The target is a lipid/polyisoprenoid-binding YceI-like domain-containing protein.

Target sequence: MNKAIATTLMLVWSAGLQAESWVLDNESSHLSFVTVKAGDLAEAHRFRRLSGEVSIDGAAAIVIDLASVDTLIPIRDERMREHLFRTIQFPKATVSLQFDPEQITSIAEGSSGTLSLDGELTMMNYRIPVRTDALVVRLTPTEVLVVSRKPVVVHAASLRMVEGIEKLREIASLPSISKAVTVNFALSFVLR

Starting nanobody, numbered sequentially along the chain: EVQLVESGGRLVRTGGSLRLSCAASGFGFTIFARGWFRQAPGKEREVVAAIYARPGKTWHADFVKGRFTISRDNAKNTVYLQMNSLKPEDTAVYYCAALIETGLGEFHLYWGQGTQVTVSS

The predicted pose of the binder on its target:
């Protein structure tokens, strides 16, 4: 089967026989993390490029493009890419999890429910468990919002990031930068 | 602290028009998304229309498509629902909902108190 025929069959198959899945809408999604410097100066930052999919059978994968970090200070973003995330070598963070799909499908349109999320973050070739509770909102018949109710706490030591944080602290002439961050999210998924 | 103030619900005749408003007030927040929902007596709440702050993407339920339009005025932090060609089946309490991001990156979902729309035969 040539590539043109296979492409056509894939499109027809997708329209007629595709199992439904929920695809992350990056433009309508947000993921933030909070850093604390000098003991008590908290700042929220984000990643601009996310992708993801939740299959109808409850398998989910969310991909964070780490080079897309946005602290609103371009030189800080570059320093984080170079020294903290090392994005040339480690461009992505991935969250994977499995849940019971009935927990989503049982939520009526315009209603919400709580989903306990127990997943795995893969970053810099390390895998760590992540747990949080999320509010799931069926905002429209084809769109679901997944909103954090309990922040995800990530420790730099679990991901080999302590040295990178200390490098950033030194460059910025700060007395301290916290080695733990909190992560919050509002993720929009569209049914395909 | 965020407050949602709904207005515009009233009695109208079949075929009439109505505009609902929902103003968000307070400070220290960014609106992420807003929606209009409705609940008829004895029925579950259902989404009517939604609008995202960026880039202003909208969605409308099939049962109102072509008749209802969600819109916004960003300067007033207000979202509207223009309701045309009203039917008795549109009779419900209409709720505004807003997903708000705080200055510390936290997300909170707020609901208005609801406004009654009644469409007479």
């Amino acid at each position: 089967m040539n590539k043109a025929i296979a492409t056509t069959l894939m499109l027809v198959w997708s329209a007629g026989l595709q199992a439904e899945s929920w695809v992350l809408d990056n433009e309508s999604s947000h993921l933030s993390f909070v850093t604390v410097k000098a003991g008590d100066l908290a700042e929220a930052h984000r990643f601009r490029r996310l992708s993801g999919e939740v299959s109808i059978d409850g398998a989910a994968a969310i991909v964070i493009d780490l080079a897309s970090v946005d602290t609103l200070i371009p030189i800080r973003d570059e320093r984080m890419r170079e020294h903290l995330f090392r994005t040339i070598q480690f461009p992505k963070a991935t969250v994977s999890l499995q849940f019971d799909p009935e927990q989503i499908t049982s939520i009526a349109e315009g209603s919400s429910g709580t989903l306990s999320l127990d997943g795995e973050l893969t970053m810099m070739n390390y895998r760590i468990p992540v747990r949080t509770d999320a509010l799931v909102v069926r905002l429209t018949p084809t769109e679901v919002l997944v909103v954090s109710r309990k922040p995800v706490v990530v420790h730099a030591a679990s991901l080999r990031m302590v040295e990178g944080i200390e490098k950033l602290r030194e460059i910025a002439s700060l007395p301290s930068i916290s080695k733990a961050v909190t992560v919050n999210f509002a993720l929009s998924f569209v049914l395909r | 602290e965020v407050q949602l103030v709904e207005s515009g619900g009233r009695l109208v005749r079949t075929g009439g028009s109505l505009r609902l408003s929902c103003a968000a007030s307070g400070f220290g927040f960014t609106i992420f998304a807003r929606g209009w929902f409705r609940q008829a007596p004895g029925k579950e709440r259902e989404v009517v229309a939604a609008i995202y702050a960026r880039p202003g993407k909208t969605w409308h339920a099939d049962f109102v498509k072509g008749r209802f339009t969600i819109s916004r005025d960003n300067a007033k932090n207000t979202v509207y629902l223009q309701m045309n060609s009203l039917k008795p089946e549109d009779t419900a309490v209409y709720y505004c909902a807003a997903l708000i991001e705080t200055g510390l990156g936290e997300f909170h979902l707020y609901w208005g108190q609801g406004t009654q729309v009644t469409v007479s035969s």

All structures and binding outcomes here are computed predictions, with no experimental measurement behind them.

## Design 1: R34M/E106Q

Problem: The binder's R34, in CDR1, has no steady target contact, and its E106, in CDR3, only grazes target N184. Might R34M/E106Q be expected to bind more poorly?

Solution: Yes, poorer binding is expected, and the starting nanobody remains the parent sequence. No reliable complex emerges. The sparse original contacts do not explain the loss, and neither edit can be singled out.

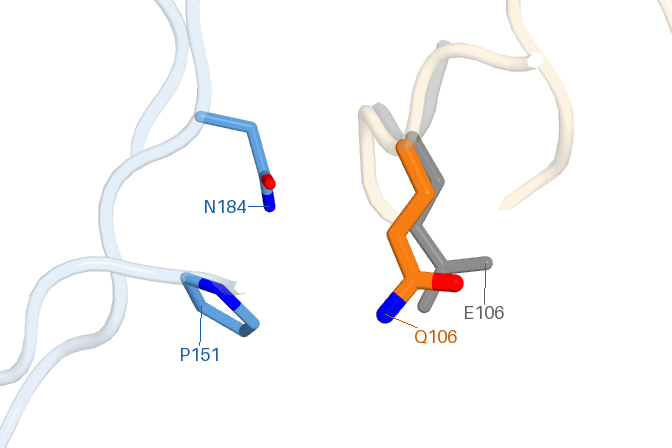
E106Q near target P151 and N184, with the old side chain gray, the new one orange and target residues blue. Only one of the repeated predictions is pictured each time, with dashes for its possible hydrogen bonds; the text counts only contacts that most of the models share.

## Design 2: F107L

Problem: F107, in the binder's CDR3, rests against target strand residues H30, V147, F185 and A186. Does F107L strengthen predicted binding?

Solution: No, predicted binding gets weaker, and the binder's placement becomes uncertain. Leucine is hydrophobic too, but probably cannot cover this patch as a flat ring does.

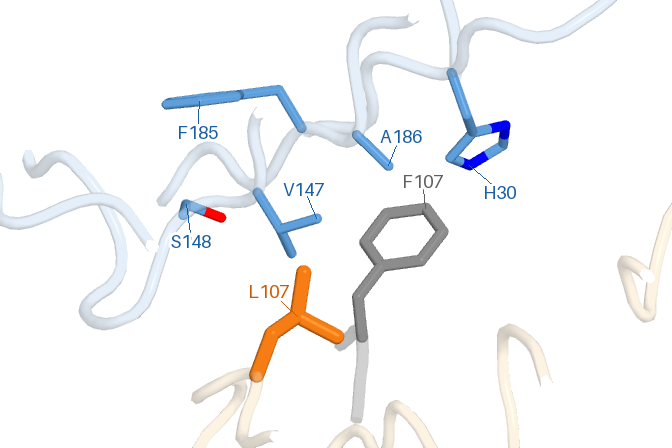
F107L with target H30, V147, F185 and A186.

## Design 3: F32K

Problem: The binder's F32, in CDR1, lies against target S28, S29, H30 and A186. If the binder carried F32K, would its modelled binding get stronger?

Solution: No, it is predicted to weaken instead, with no dependable pose. Lysine likely gives up ring packing while bringing a charge that is costly to bury.

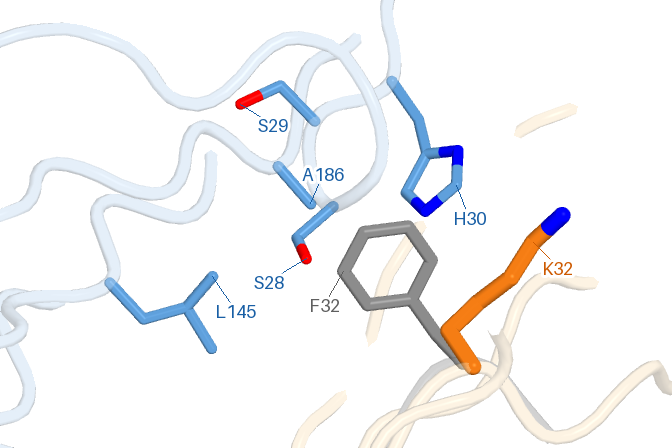
F32K with target S28, S29, H30 and A186.

## Design 4: A50L

Problem: A50, in the binder's CDR2, makes no consistent contact with the target. How does A50L alter the predicted interaction?

Solution: The predicted interaction is diminished, and the binding arrangement is unresolved. Contacts offer no explanation, though a larger side chain might crowd its neighbours.

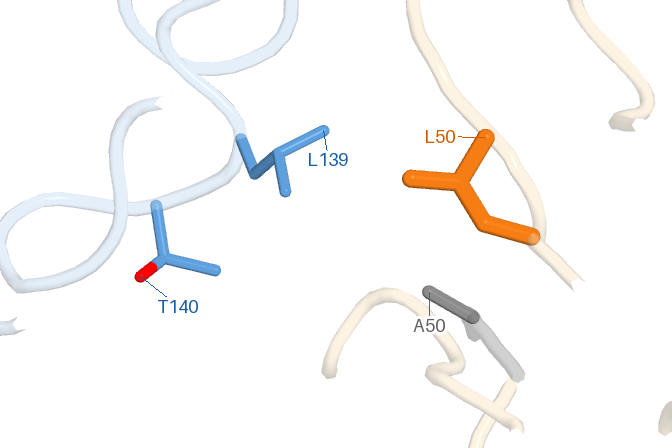
A50L near target L139 and T140.

## Design 5: F107Y

Problem: F107Y adds a hydroxyl to the binder ring that meets target H30, V147, F185 and A186. Would this variant be expected to bind better or worse than the parent sequence?

Solution: Worse, by prediction, and it cannot be placed with confidence. The patch may have neither room nor a polar partner for the hydroxyl.

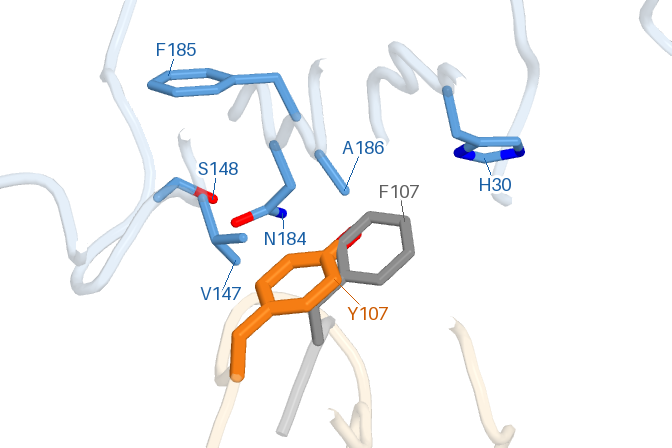
F107Y with target H30, V147, F185 and A186.

## Design 6: Y52R/K57N

Problem: In the binder's CDR2, Y52 touches target S28 and hydrogen-bonds to target E143, while K57 forms salt bridges with target D25 and E143. Is Y52R/K57N a poorer predicted binder than the parent sequence?

Solution: Yes, it is computed to be poorer, with no trustworthy pose. Neutral asparagine cannot keep the salt bridges, but losing tyrosine could matter as much.

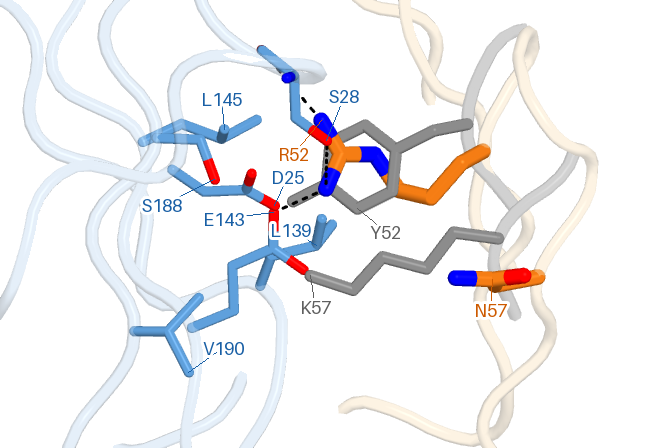
Y52R/K57N with target D25, S28 and E143.

## Design 7: Y52S

Problem: Y52S keeps the binder's K57 and replaces only the tyrosine contacting target S28 and E143. Might it be expected to bind more poorly?

Solution: Yes, poorer binding is expected. The new contacts are uncertain, but serine is probably too short to preserve the packing.

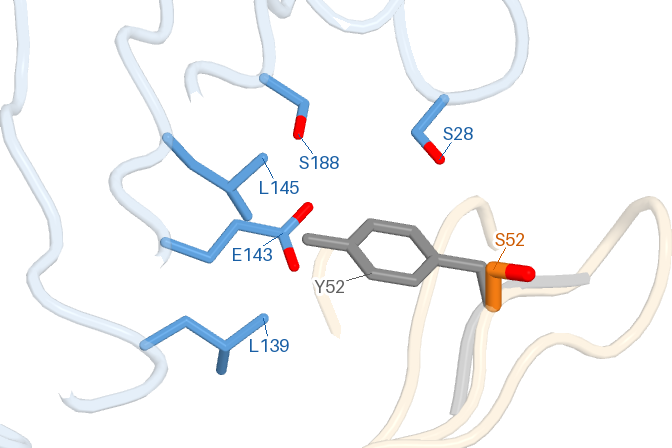
Y52S laid onto the parent sequence's pose, near target S28 and E143.

## Design 8: E101N

Problem: The binder's E101, in CDR3, leans on target H30 and hydrogen-bonds to it. Does E101N strengthen predicted binding?

Solution: No, predicted binding gets weaker, and no convincing complex forms. Asparagine can still make hydrogen bonds, but this shorter polar side chain may cover the histidine poorly.

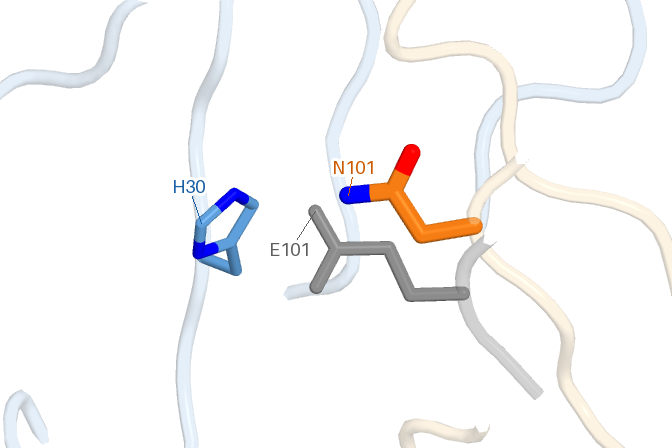
E101N beside target H30.

## Design 9: P55N/G103K

Problem: The binder's P55, in CDR2, sits against target loop residue E27, and its G103, in CDR3, brushes target A44. If the binder carried P55N/G103K, would modelled binding get stronger?

Solution: Yes, it is predicted to get far stronger, and this becomes the parent sequence. N55 hydrogen-bonds to the backbone of target E27, K103 still only brushes A44, and binder R54 gains a hydrogen bond to target H30. Asparagine offers a donor that proline lacks, a plausible source of the gain, although the two edits are not tested apart.

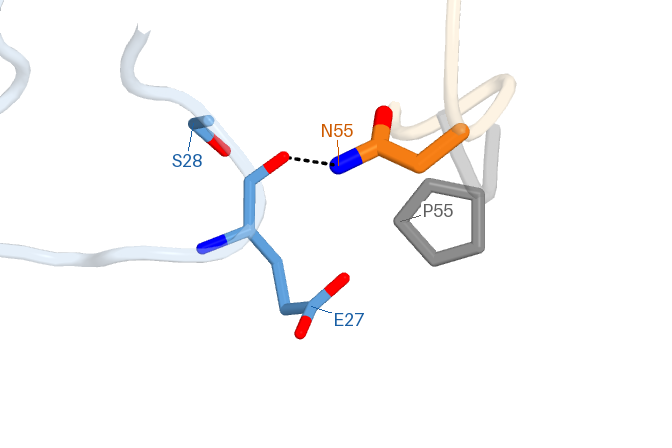
P55N beside target E27 and S28.

## Design 10: E106Y

Problem: The binder's E106 now lightly touches target P151 and N184. How does E106Y alter the predicted interaction?

Solution: The predicted interaction is diminished. Tyrosine packs more closely against both target residues, so the contacts do not explain the loss. Added contact alone is no guarantee of improvement.

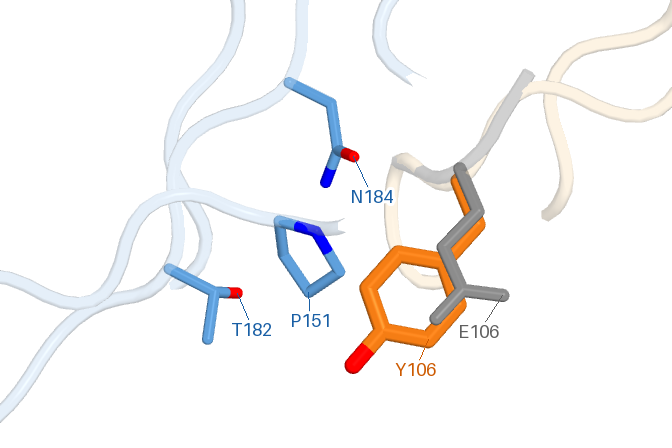
E106Y with target P151, T182 and N184.

## Design 11: F107H

Problem: The binder's F107 now covers target N184 as well as H30, V147, F185 and A186. Would F107H be expected to bind better or worse than the parent sequence?

Solution: Far worse, according to the prediction, which yields no reliable pose. Histidine keeps a flat ring, but is probably too small and polar for this patch.

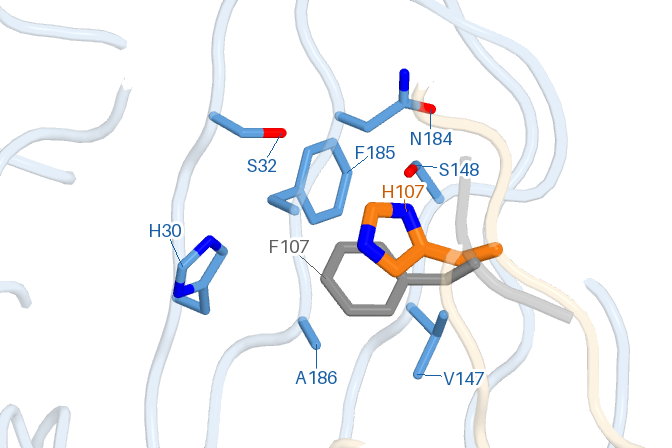
F107H laid onto the parent sequence's pose, with target H30, V147, N184, F185 and A186.

## Design 12: E101I

Problem: In the parent sequence, E101 hydrogen-bonds to target H30 and S32. Is E101I a poorer predicted binder?

Solution: No, it is computed to be better, and the edit is carried forward. I101 packs against target H30, giving up glutamate's hydrogen bonds, and binder G105 loses a backbone hydrogen bond to target N184. Taken with E101N, this suggests that nonpolar coverage of the histidine is worth more here than polar bonding.

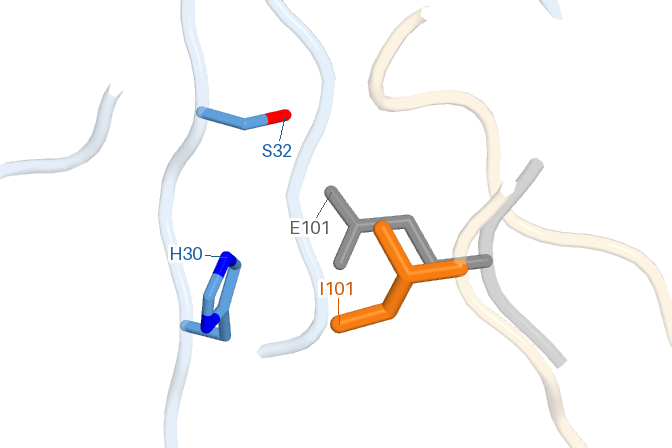
E101I with target H30 and S32.

## Design 13: F32L

Problem: The binder's F32 currently contacts target S29, H30 and A186. Might F32L be expected to bind more poorly?

Solution: Yes, much poorer binding is expected, and the pose is uncertain. Since both leucine and lysine fall short, the ring's size and shape probably matter beyond simple hydrophobicity.

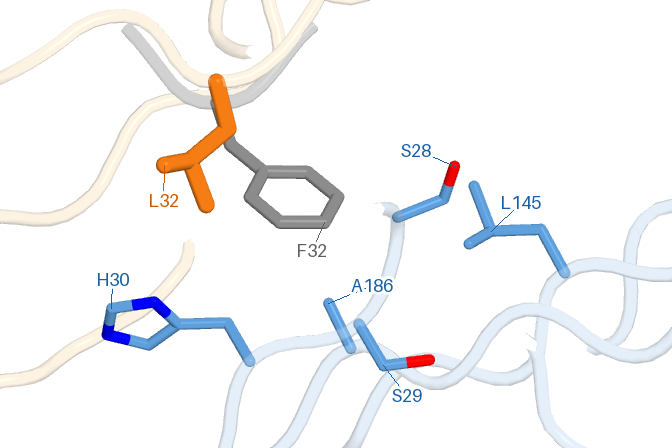
F32L with target S29, H30 and A186.

## Design 14: I101L/K103E

Problem: The binder's I101 rests on target H30, while its K103 skims target A44. Does I101L/K103E strengthen predicted binding?

Solution: No, predicted binding stays about the same, so the parent sequence is kept. L101 and E103 make the same contacts as their predecessors. Unless the edits offset each other, position 101 seems to accept either branched hydrophobe, and position 103 either charge.

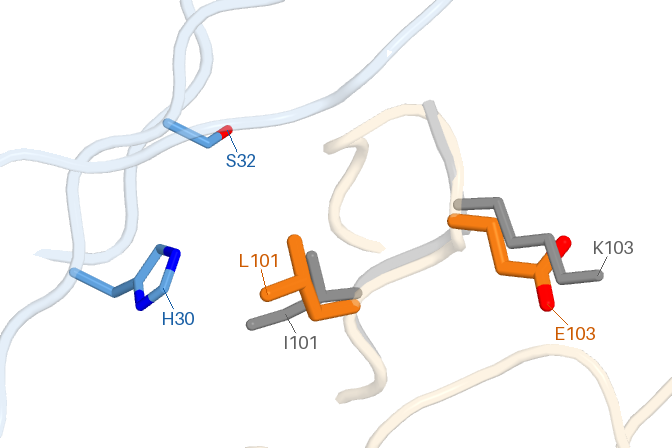
I101L/K103E with target H30 and S32.

## Design 15: F107W

Problem: The binder's F107 still spans target H30, V147 and N184 through A186. If the binder carried F107W, would modelled binding get stronger?

Solution: No, it is predicted to weaken greatly, leaving no well-defined complex. The larger indole ring may overfill a site that fits phenylalanine closely.

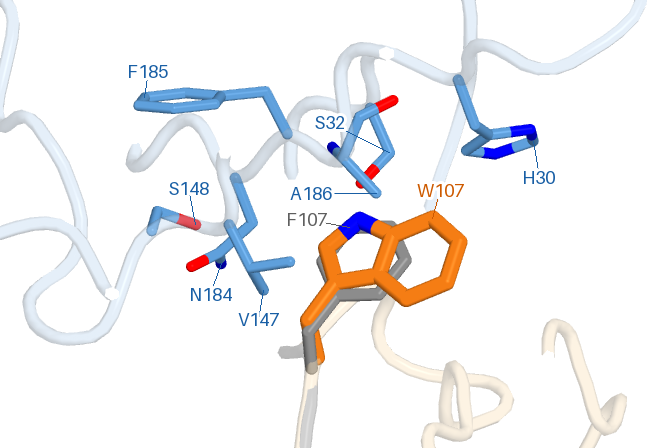
F107W with target H30, V147, N184, F185 and A186.

## Design 16: Y52M

Problem: The binder's Y52 touches target S28, now without its earlier hydrogen bond to target E143. How does Y52M alter the predicted interaction?

Solution: The predicted interaction is enhanced, and Y52M joins the parent sequence. M52 keeps the contact with target S28, and binder W59 now packs there too. Flexible methionine may supply nonpolar bulk that serine lacks, without arginine's charge, while letting the tryptophan settle closer.

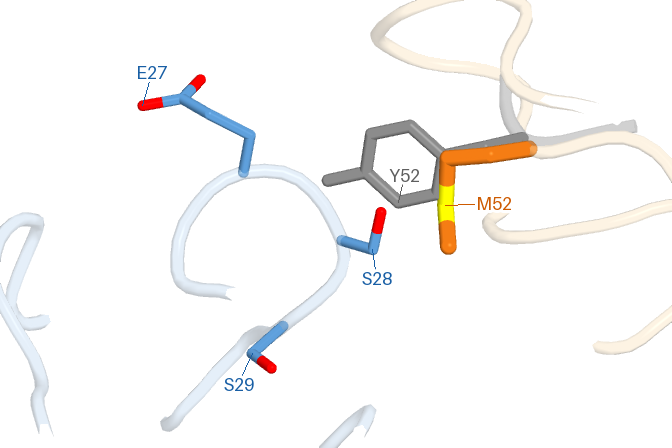
Y52M beside target E27, S28 and S29.

## Design 17: E106Y/F107L

Problem: The binder's E106 just reaches target N184, and its F107 lies across target H30, V147 and N184 through A186. Would E106Y/F107L be expected to bind better or worse than the parent sequence?

Solution: Far worse binding is predicted, with no credible placement on the target. Each edit is unfavorable alone in an earlier parent sequence, and tyrosine at 106 apparently cannot replace the ring lost at 107.

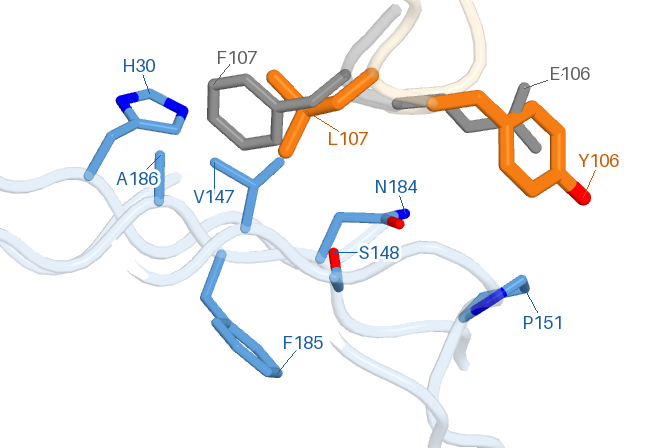
E106Y/F107L with target H30, V147, P151, N184 and A186.

## Design 18: M52Y/N55T

Problem: The binder's M52 contacts target S28, and its N55 hydrogen-bonds to the backbone of target E27. Is M52Y/N55T a poorer predicted binder than the parent sequence?

Solution: Yes, it is computed to be far poorer. Y52 still meets S28, but T55 rests on E27 without the hydrogen bond. Binder R54 loses its bond to the backbone of target S29, and binder W59 and D62 lose packing with target S28 and P141, respectively. A new salt bridge from R54 to target E27 and a hydrogen bond from binder R45's backbone to target S111 do not compensate. Undoing Y52M probably explains part of the drop, and the lost backbone bonds may add to it.

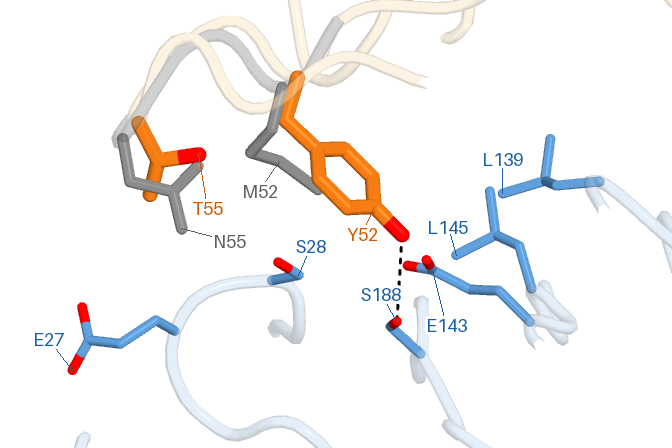
M52Y/N55T with target E27, S28 and E143.

## The resulting nanobody

The best design carries Y52M/P55N/E101I/G103K and is predicted to bind far better than the start, with a confidently modelled interface.

Final sequence: EVQLVESGGRLVRTGGSLRLSCAASGFGFTIFARGWFRQAPGKEREVVAAIMARNGKTWHADFVKGRFTISRDNAKNTVYLQMNSLKPEDTAVYYCAALIITKLGEFHLYWGQGTQVTVSS

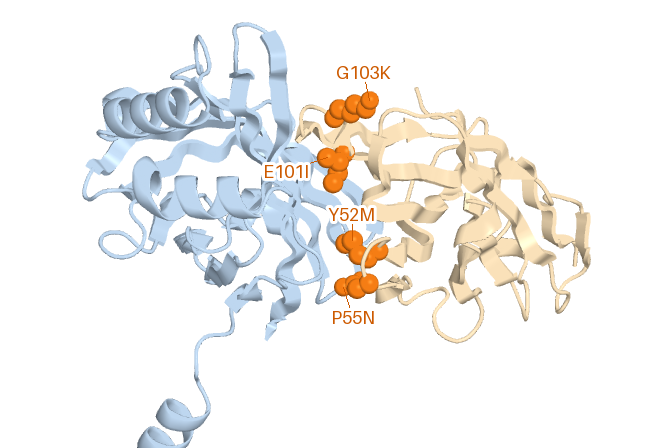
The final complex, with the target pale blue, the binder pale orange and side chains that differ from the start as orange spheres.

## What the predictions favor

The predictions favor phenylalanine at binder positions 32 and 107, both against target H30 and A186, with F107 extending across V147, N184 and F185. They also favor a branched hydrophobe at binder position 101 to cover that histidine.

Along the target's D25 to S29 loop, they favor flexible, nonpolar methionine at binder position 52 and, less certainly, asparagine at 55 to bond with the backbone. The final model also pairs binder K57 with target D25 and E143, and sets binder W59 against target S28, L139, T140 and E143, though neither is tested alone. Charge at binder position 103 appears to matter little.

The predictions argue against replacing either phenylalanine, using short polar side chains at binder positions 52 or 101, or adding bulk through A50L or E106Y.